Mutating a minibinder against a type 11 methyltransferase

The target was methyltransferase type 11 from Desulforamulus ruminis.

Target sequence: MRLHIREFKMMNTWPRRFVQKHLEWRTFQRFGLNPWQKEVLEIGCGSGYGACLLLNSSPKDYVGIDLMPEQIALARQRGLKNASFLKMDAADLNHFADESKDLIVIFGILHHVPEWKKVIKECYRVLRRDGDFYVQEPCKRFLQIWDFFLRWHHPLDSCFSLKEFENQLVAEKFTILHRRNFAGMGLYRAHKKCK

Starting binder sequence: HKTEYERTRDAVREGIRELRKMVDLLRELREDADAGDEEARTSYFKVLAGTKGFLFILEAMAKNLPEDIRAALAEYREILDEMERQAAADQ

A model of the two together, with the target as the first chain:
Amino acid sequence: MRLHIREFKMMNTWPRRFVQKHLEWRTFQRFGLNPWQKEVLEIGCGSGYGACLLLNSSPKDYVGIDLMPEQIALARQRGLKNASFLKMDAADLNHFADESKDLIVIFGILHHVPEWKKVIKECYRVLRRDGDFYVQEPCKRFLQIWDFFLRWHHPLDSCFSLKEFENQLVAEKFTILHRRNFAGMGLYRAHKKCK
Amino acid sequence: HKTEYERTRDAVREGIRELRKMVDLLRELREDADAGDEEARTSYFKVLAGTKGFLFILEAMAKNLPEDIRAALAEYREILDEMERQAAADQ
Repeated sequence: MRLHIREFKMMNTWPRRFVQKHLEWRTFQRFGLNPWQKEVLEIGCGSGYGACLLLNSSPKDYVGIDLMPEQIALARQRGLKNASFLKMDAADLNHFADESKDLIVIFGILHHVPEWKKVIKECYRVLRRDGDFYVQEPCKRFLQIWDFFLRWHHPLDSCFSLKEFENQLVAEKFTILHRRNFAGMGLYRAHKKCK
Repeated sequence: HKTEYERTRDAVREGIRELRKMVDLLRELREDADAGDEEARTSYFKVLAGTKGFLFILEAMAKNLPEDIRAALAEYREILDEMERQAAADQ
């Protein structure tokens, strides 16, 4: 790989980490995200940057999943204690029992998953009652703007509006406790009610 | 301790430092592209688009911050707009 390609990949990764740290993480904390002594699942963990944020709050347990084995290898290389990283499809969470997690977090990956509705359904199943699902997703218009500038083609058949996404959260029985739209990025705290 | 205003201000200042690095990379890629490196030319266009997207986020964050910070972002906006005009002329 040429040096310019490596530099481009690094630069493309760094702005996402800035947004993840300063906008997504801060917003989720304002919404009440607190991993302390909770069983945590991160869907789309990548190379483990989100794990670093979450583990700083001393969860009881952390599992990060990603479809890409090279991402899982990078995440494991961080040597994070009390963290497991598994290669797994977000649409197939059969590995996790019903109501086995207190907290599920997604940092902007569902717009790449054709079966995103199934992922939401599985998140509801895996969450304990009184558990929370914190999720950030860009709106379709935001992706169209980026596609224009980057000459990049998102599969628009799997893209969704923020209204469509919110409707699906409710359809899967979540209560949206908090939501924010910042520059075309939707941020949500979706709650699974106690009986 | 830190207020939401102070956290936002500090984040934008960090972002401006990184924006400088992104602009420096663009200048290096442009030199290599002008010297005939076609992969550098492809990377230049992608980094330019990503840098403009990052600036858009910083501008949105800086809406209620002091004029000196907003003026610094406006200077980067002009630099990137000029780079975009030059990129369009090369096509």

However plausible they seem, the structures and binding effects described here were computed, not measured.

The first design carried Gly15→Ser + Glu18→Asp + Leu25→Arg, and predicted binding worsened greatly. In the binder's first helix, Gly15 had grazed target Phe18, Glu18 had rested on target Trp14, and Leu25 had lain against target Glu7 and Met11. The mutant could not be placed reliably on the target. A charged arginine may have suited the greasy target Met11 poorly, but no single mutation could be blamed. The starting binder remained the parent sequence.

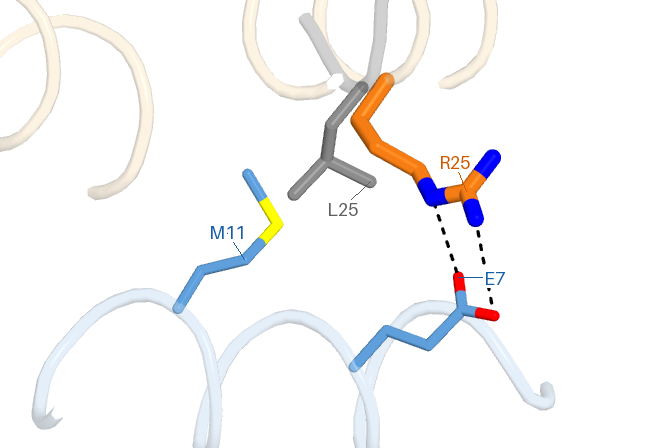
Binder Leu25→Arg is shown with the old side chain in gray, the new one in orange, and target Glu7 and Met11 in blue. Only one of the repeated predictions is pictured each time, with dashes for its possible hydrogen bonds; the text goes by what most predictions agree on, which may be fewer bonds.

With Leu25→Phe, the modelled complex seemed about as tightly bound as before. The ring kept target Glu7 and exchanged target Met11 for Leu3, Arg6 and Met10. The binder shifted, its Glu28 forming a salt bridge with target Arg6 while its Met22 left target Met11. Gains and losses apparently cancelled, and the mutation was not kept.

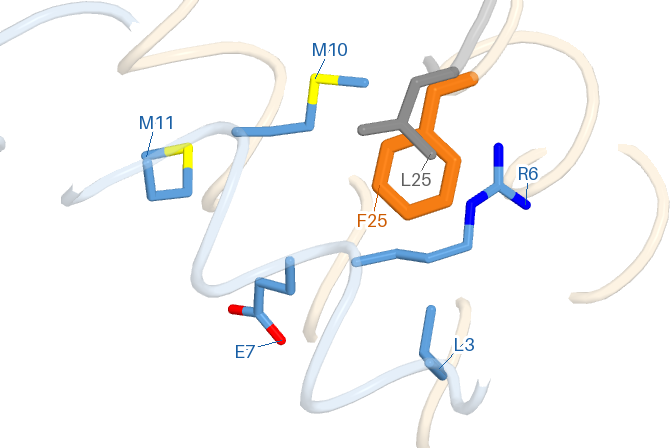
Binder Leu25→Phe is shown with target Leu3, Arg6, Glu7, Met10 and Met11.

The Leu29→Phe variant was predicted to bind about as well as the parent sequence. Further along the first helix, the leucine had touched target His4, and the larger ring also reached target Leu3 and Glu7. The binder shifted again and its Asp32 lost a hydrogen bond to target His4, perhaps offsetting the added contact. The parent sequence stood.

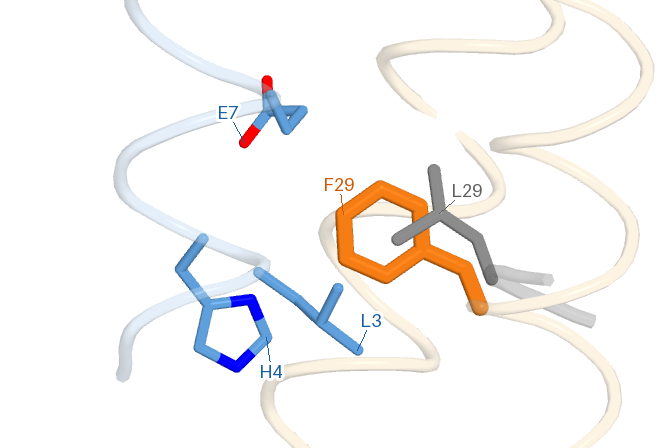
Binder Leu29→Phe is shown with target Leu3, His4 and Glu7.

Under Leu29→Ile, computed affinity held steady. The isoleucine only brushed target Leu3, and both it and binder Asp32 lost touch with target His4. This suggested that holding that histidine contributed little. Leucine was retained.

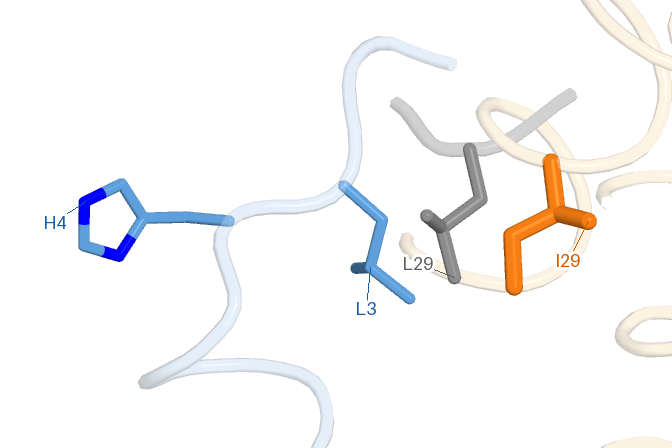
Binder Leu29→Ile is shown with target Leu3 and His4.

Within the binder's second helix, Ile57→Val did not appreciably alter predicted affinity. Isoleucine had skimmed target Val19, Leu23, Phe182 and Met185, whereas valine settled against target Val19. This hydrophobic patch seemed to accept either branched side chain, and isoleucine stayed.

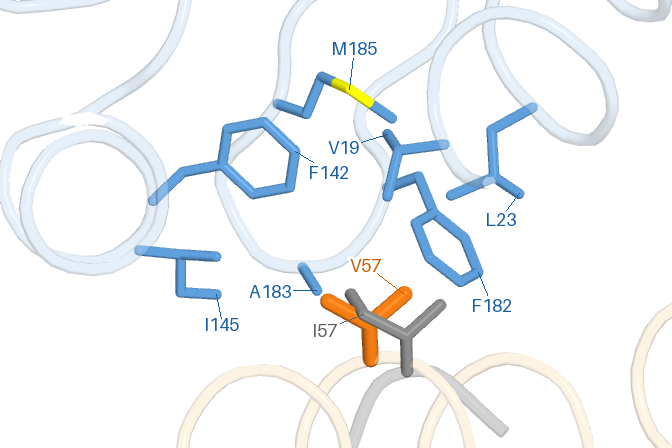
Binder Ile57→Val is shown with target residues including Val19, Leu23, Phe182 and Met185.

For Met61→Leu, the prediction flagged little or no change in affinity. At this second-helix position, leucine preserved contact with target Phe18 and Phe182 but no longer reached target Leu23. Covering the aromatic rings with a nonpolar side chain may have been enough. The mutation was set aside.

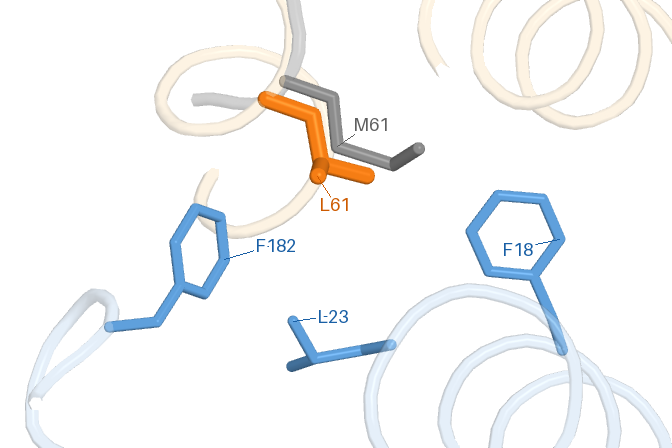
Binder Met61→Leu is shown with target Phe18, Leu23 and Phe182.

Next came Glu18→Phe, and predicted binding improved. The glutamate had leaned on target Trp14 alone, while phenylalanine spread across target Met11, Trp14 and Pro15. Binder Phe54 also gained contact with target Trp146. A carboxylate is costly to strip of water, so a hydrophobic side chain probably matched this nonpolar surface better. This design became the parent sequence.

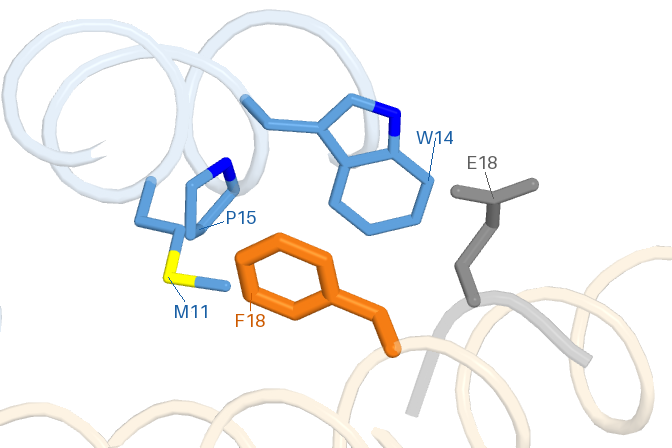
Binder Glu18→Phe is shown with target Met11, Trp14 and Pro15.

With Glu14→Leu + Glu28→Gln + Ala60→Met, the complex was predicted to be far more loosely bound. Binder Glu14 had lain on target Trp14 and hydrogen-bonded to target His22, binder Glu28 had just reached target Leu3, and binder Ala60 had met target Phe182. No dependable arrangement emerged for the mutant. Leucine's side chain could not have supplied the hydrogen bond, a possible cause that this design did not isolate. All three mutations were dropped.

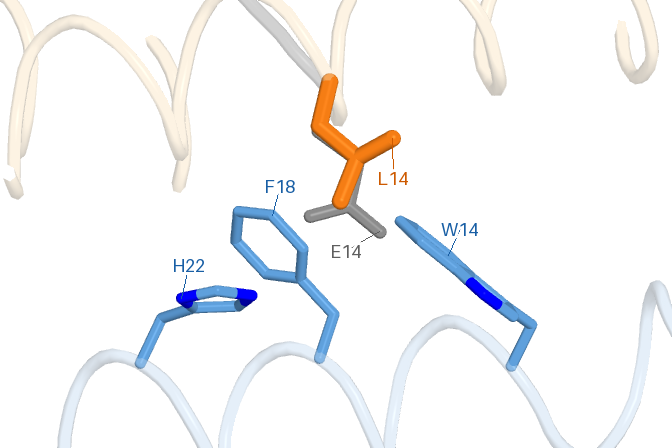
Binder Glu14→Leu is shown with target Trp14, Phe18 and His22.

The Val47→Tyr variant was expected to bind more avidly than the parent sequence. From the second helix, valine had contacted target Phe8 and Phe148. Tyrosine kept both, extended to target Met11 and Asn12, and hydrogen-bonded to that asparagine. Its ring plausibly filled space that valine left open while offering a hydroxyl to a polar neighbour. Elsewhere, binder Asp32 and Asp37 gained hydrogen bonds to the backbone of target Arg2 and Met1, respectively. Tyr47 joined Phe18 in the parent sequence.

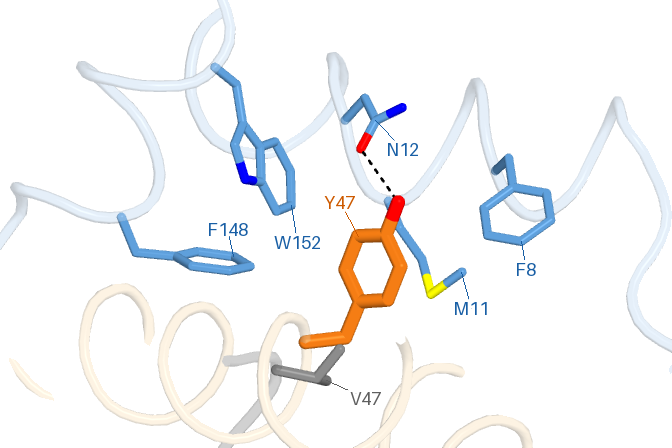
Binder Val47→Tyr is shown with target Phe8, Met11, Asn12, Phe148 and Trp152.

Under Ile57→Met, predicted affinity went down. In this parent sequence the isoleucine sat against target Phe142, but methionine turned to target Phe182, and binder Glu31 and Asp32 lost their salt bridges to target Arg2. Since valine had been tolerated earlier, the site may have preferred a compact, branched side chain to a long, flexible one. Isoleucine was kept.

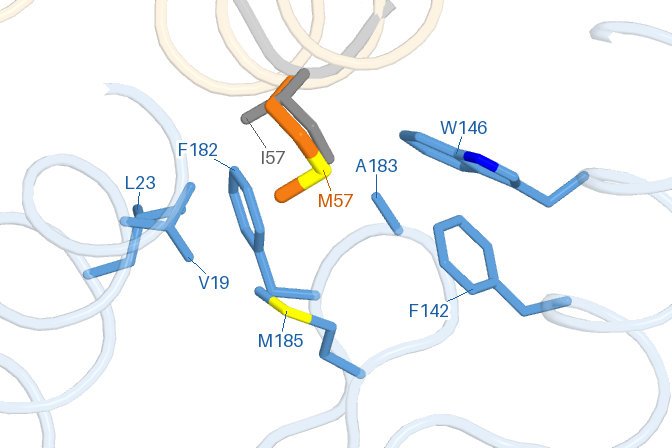
Binder Ile57→Met is shown with target residues including Phe142, Trp146 and Phe182.

Within the binder, Phe18→Asn + Lys46→Arg + Tyr47→Val sharply decreased computed affinity. Binder Phe18 had covered target Met10, Trp14 and Pro15, whereas asparagine scarcely reached target Met11 and Trp14. Binder Lys46 had rested on target Trp152, but arginine lay against target Arg151, bringing positive charges together. Valine retained only target Phe8 and lost the hydrogen bond to target Asn12. Each mutation could have hurt, and none was carried forward.

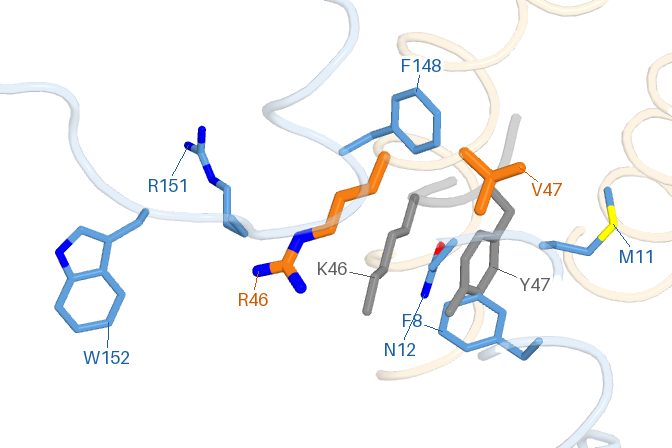
Binder Tyr47→Val + Lys46→Arg is shown with target Phe8, Met11, Asn12, Phe148, Arg151 and Trp152.

For Thr8→Arg + Tyr47→Thr + Phe54→Val, the prediction flagged a large loss of affinity. Binder Thr8 had hydrogen-bonded to target Arg26, and its replacement found no stable partner. Threonine at binder position 47 only skirted target Phe8 and Met11. Binder Phe54 had spanned target Trp14, Pro15 and Phe18, of which valine held just the proline. Removing both rings probably left the hydrophobic surface poorly covered, although the effects could not be separated. The parent sequence was unchanged.

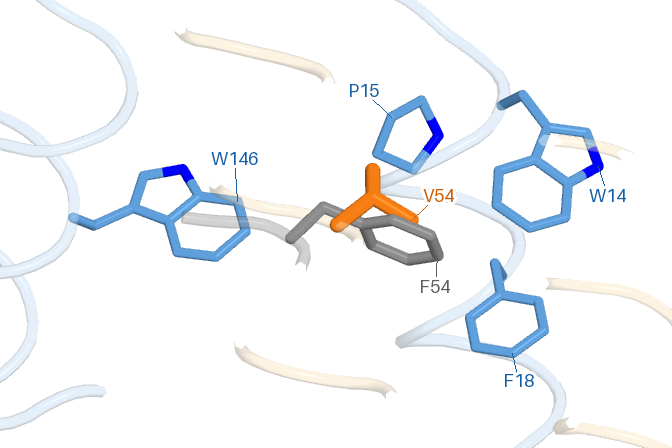
Binder Phe54→Val is shown with target Trp14, Pro15, Phe18 and Trp146.

The next design combined Arg7→Phe + Leu25→Phe + Ala60→Gln, and predicted binding improved. Binder Phe7 lay against target Arg26 as the arginine had, but without a positive charge. Binder Phe25 contacted target Phe8 and Met11, where leucine had met target Leu3, Glu7 and Met11. Binder Gln60 kept alanine's partner, target Phe182. Reduced repulsion or new aromatic contact may have helped, but none of the mutations earned individual credit, and Leu25→Phe alone had been neutral in the starting binder. All three entered the parent sequence.

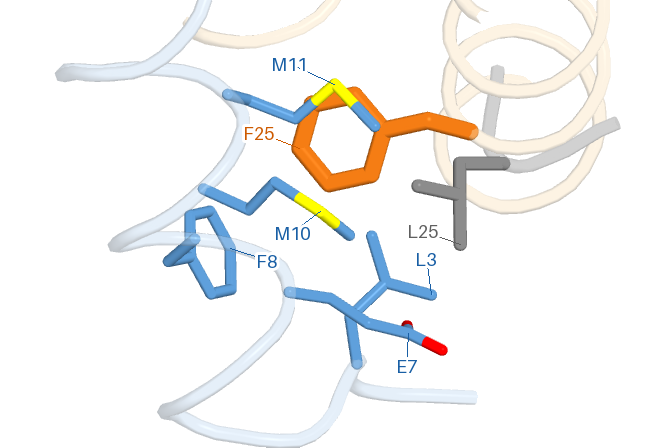
Binder Leu25→Phe is shown with target Leu3, Glu7, Phe8, Met10 and Met11.

With Phe18→Met, the modelled complex seemed about as tightly bound. The binder's ring had covered target Met10, Met11, Trp14 and Pro15, while methionine touched target Trp14 and the target's own Phe18. Binder Met22 picked up target Met10 and Pro15, perhaps compensating. Hydrophobic bulk thus seemed to matter more here than aromaticity. Phenylalanine stayed.

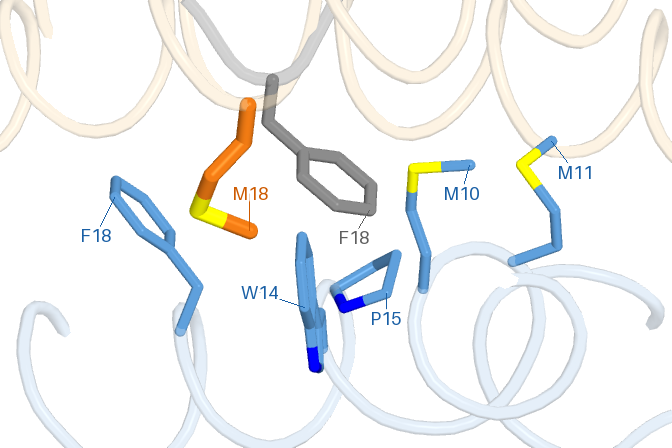
Binder Phe18→Met is shown with target Met10, Met11, Trp14, Pro15 and Phe18.

The Glu4→Arg variant was predicted to bind less avidly than the parent sequence. Near the start of the first helix, the glutamate had formed salt bridges with target Arg26 and Arg30. Arginine still touched target Arg30, but the charge reversal probably turned attraction into repulsion. Glutamate was retained.

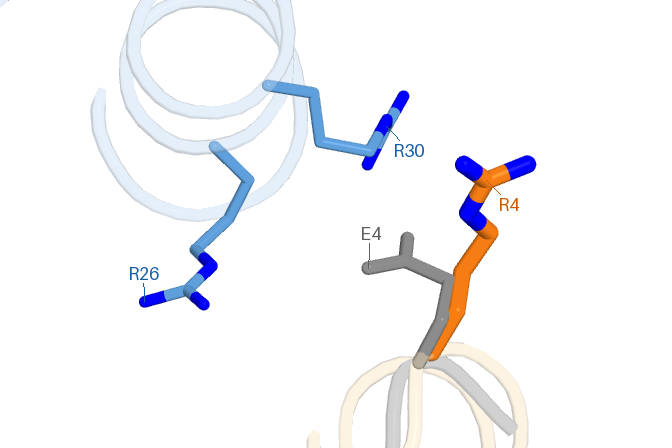
Binder Glu4→Arg is shown with target Arg26 and Arg30.

Under Glu14→Tyr, computed affinity fell steeply. The glutamate had contacted target Trp14 and hydrogen-bonded to target His22, while the mutant had no trustworthy placement from which to read contacts. Together with the earlier design containing Glu14→Leu, this suggested that the site favored a slender hydrogen-bond acceptor over a bulky or greasy group. The mutation was discarded.

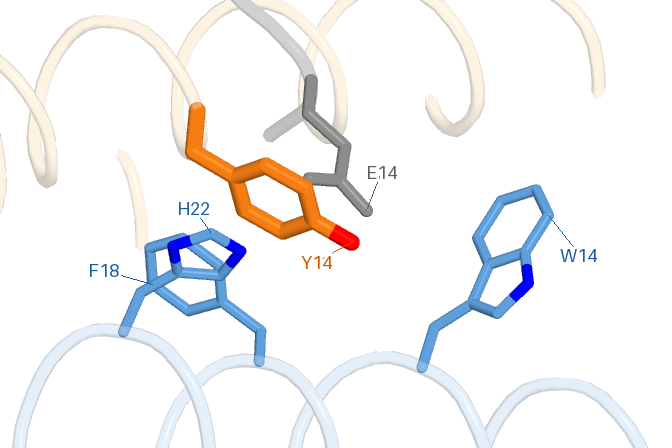
Binder Glu14→Tyr is shown with target Trp14, Phe18 and His22.

The best design overall carried Arg7→Phe + Glu18→Phe + Leu25→Phe + Val47→Tyr + Ala60→Gln. Its interface was modelled with confidence, and it was predicted to bind far better than the starting binder.

Final binder sequence: HKTEYEFTRDAVREGIRFLRKMVDFLRELREDADAGDEEARTSYFKYLAGTKGFLFILEQMAKNLPEDIRAALAEYREILDEMERQAAADQ

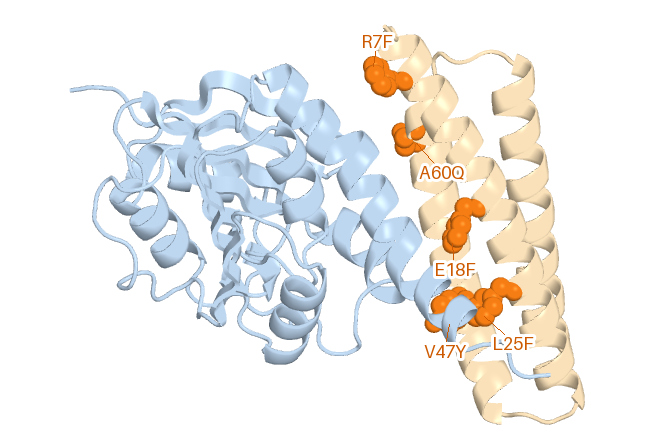
The whole final complex is shown with the target in pale blue, the binder in pale orange, and the side chains that differ from the start as orange spheres.

The predictions favored a binder that covered the target's nonpolar surface around Phe8, Met11, Trp14 and Pro15. The clearest preferences were for a large hydrophobic residue, phenylalanine or methionine, at binder position 18, and for tyrosine at binder position 47, where it also hydrogen-bonded to target Asn12. On the binder, Phe54, a branched residue at 57, and methionine or leucine at 61 extended the hydrophobic face, although Phe54 was never mutated alone. Binder Phe7, Phe25 and Gln60 were favored as a set.

The predictions also favored keeping binder Glu4 opposite target Arg26 and Arg30, and binder Glu14 beside target His22. On the binder, they argued against a positive charge at 4, tyrosine at 14 and methionine at 57, and, less certainly because the mutations came in groups, against small side chains at 18 and 54 or arginine at 8, 25 and 46.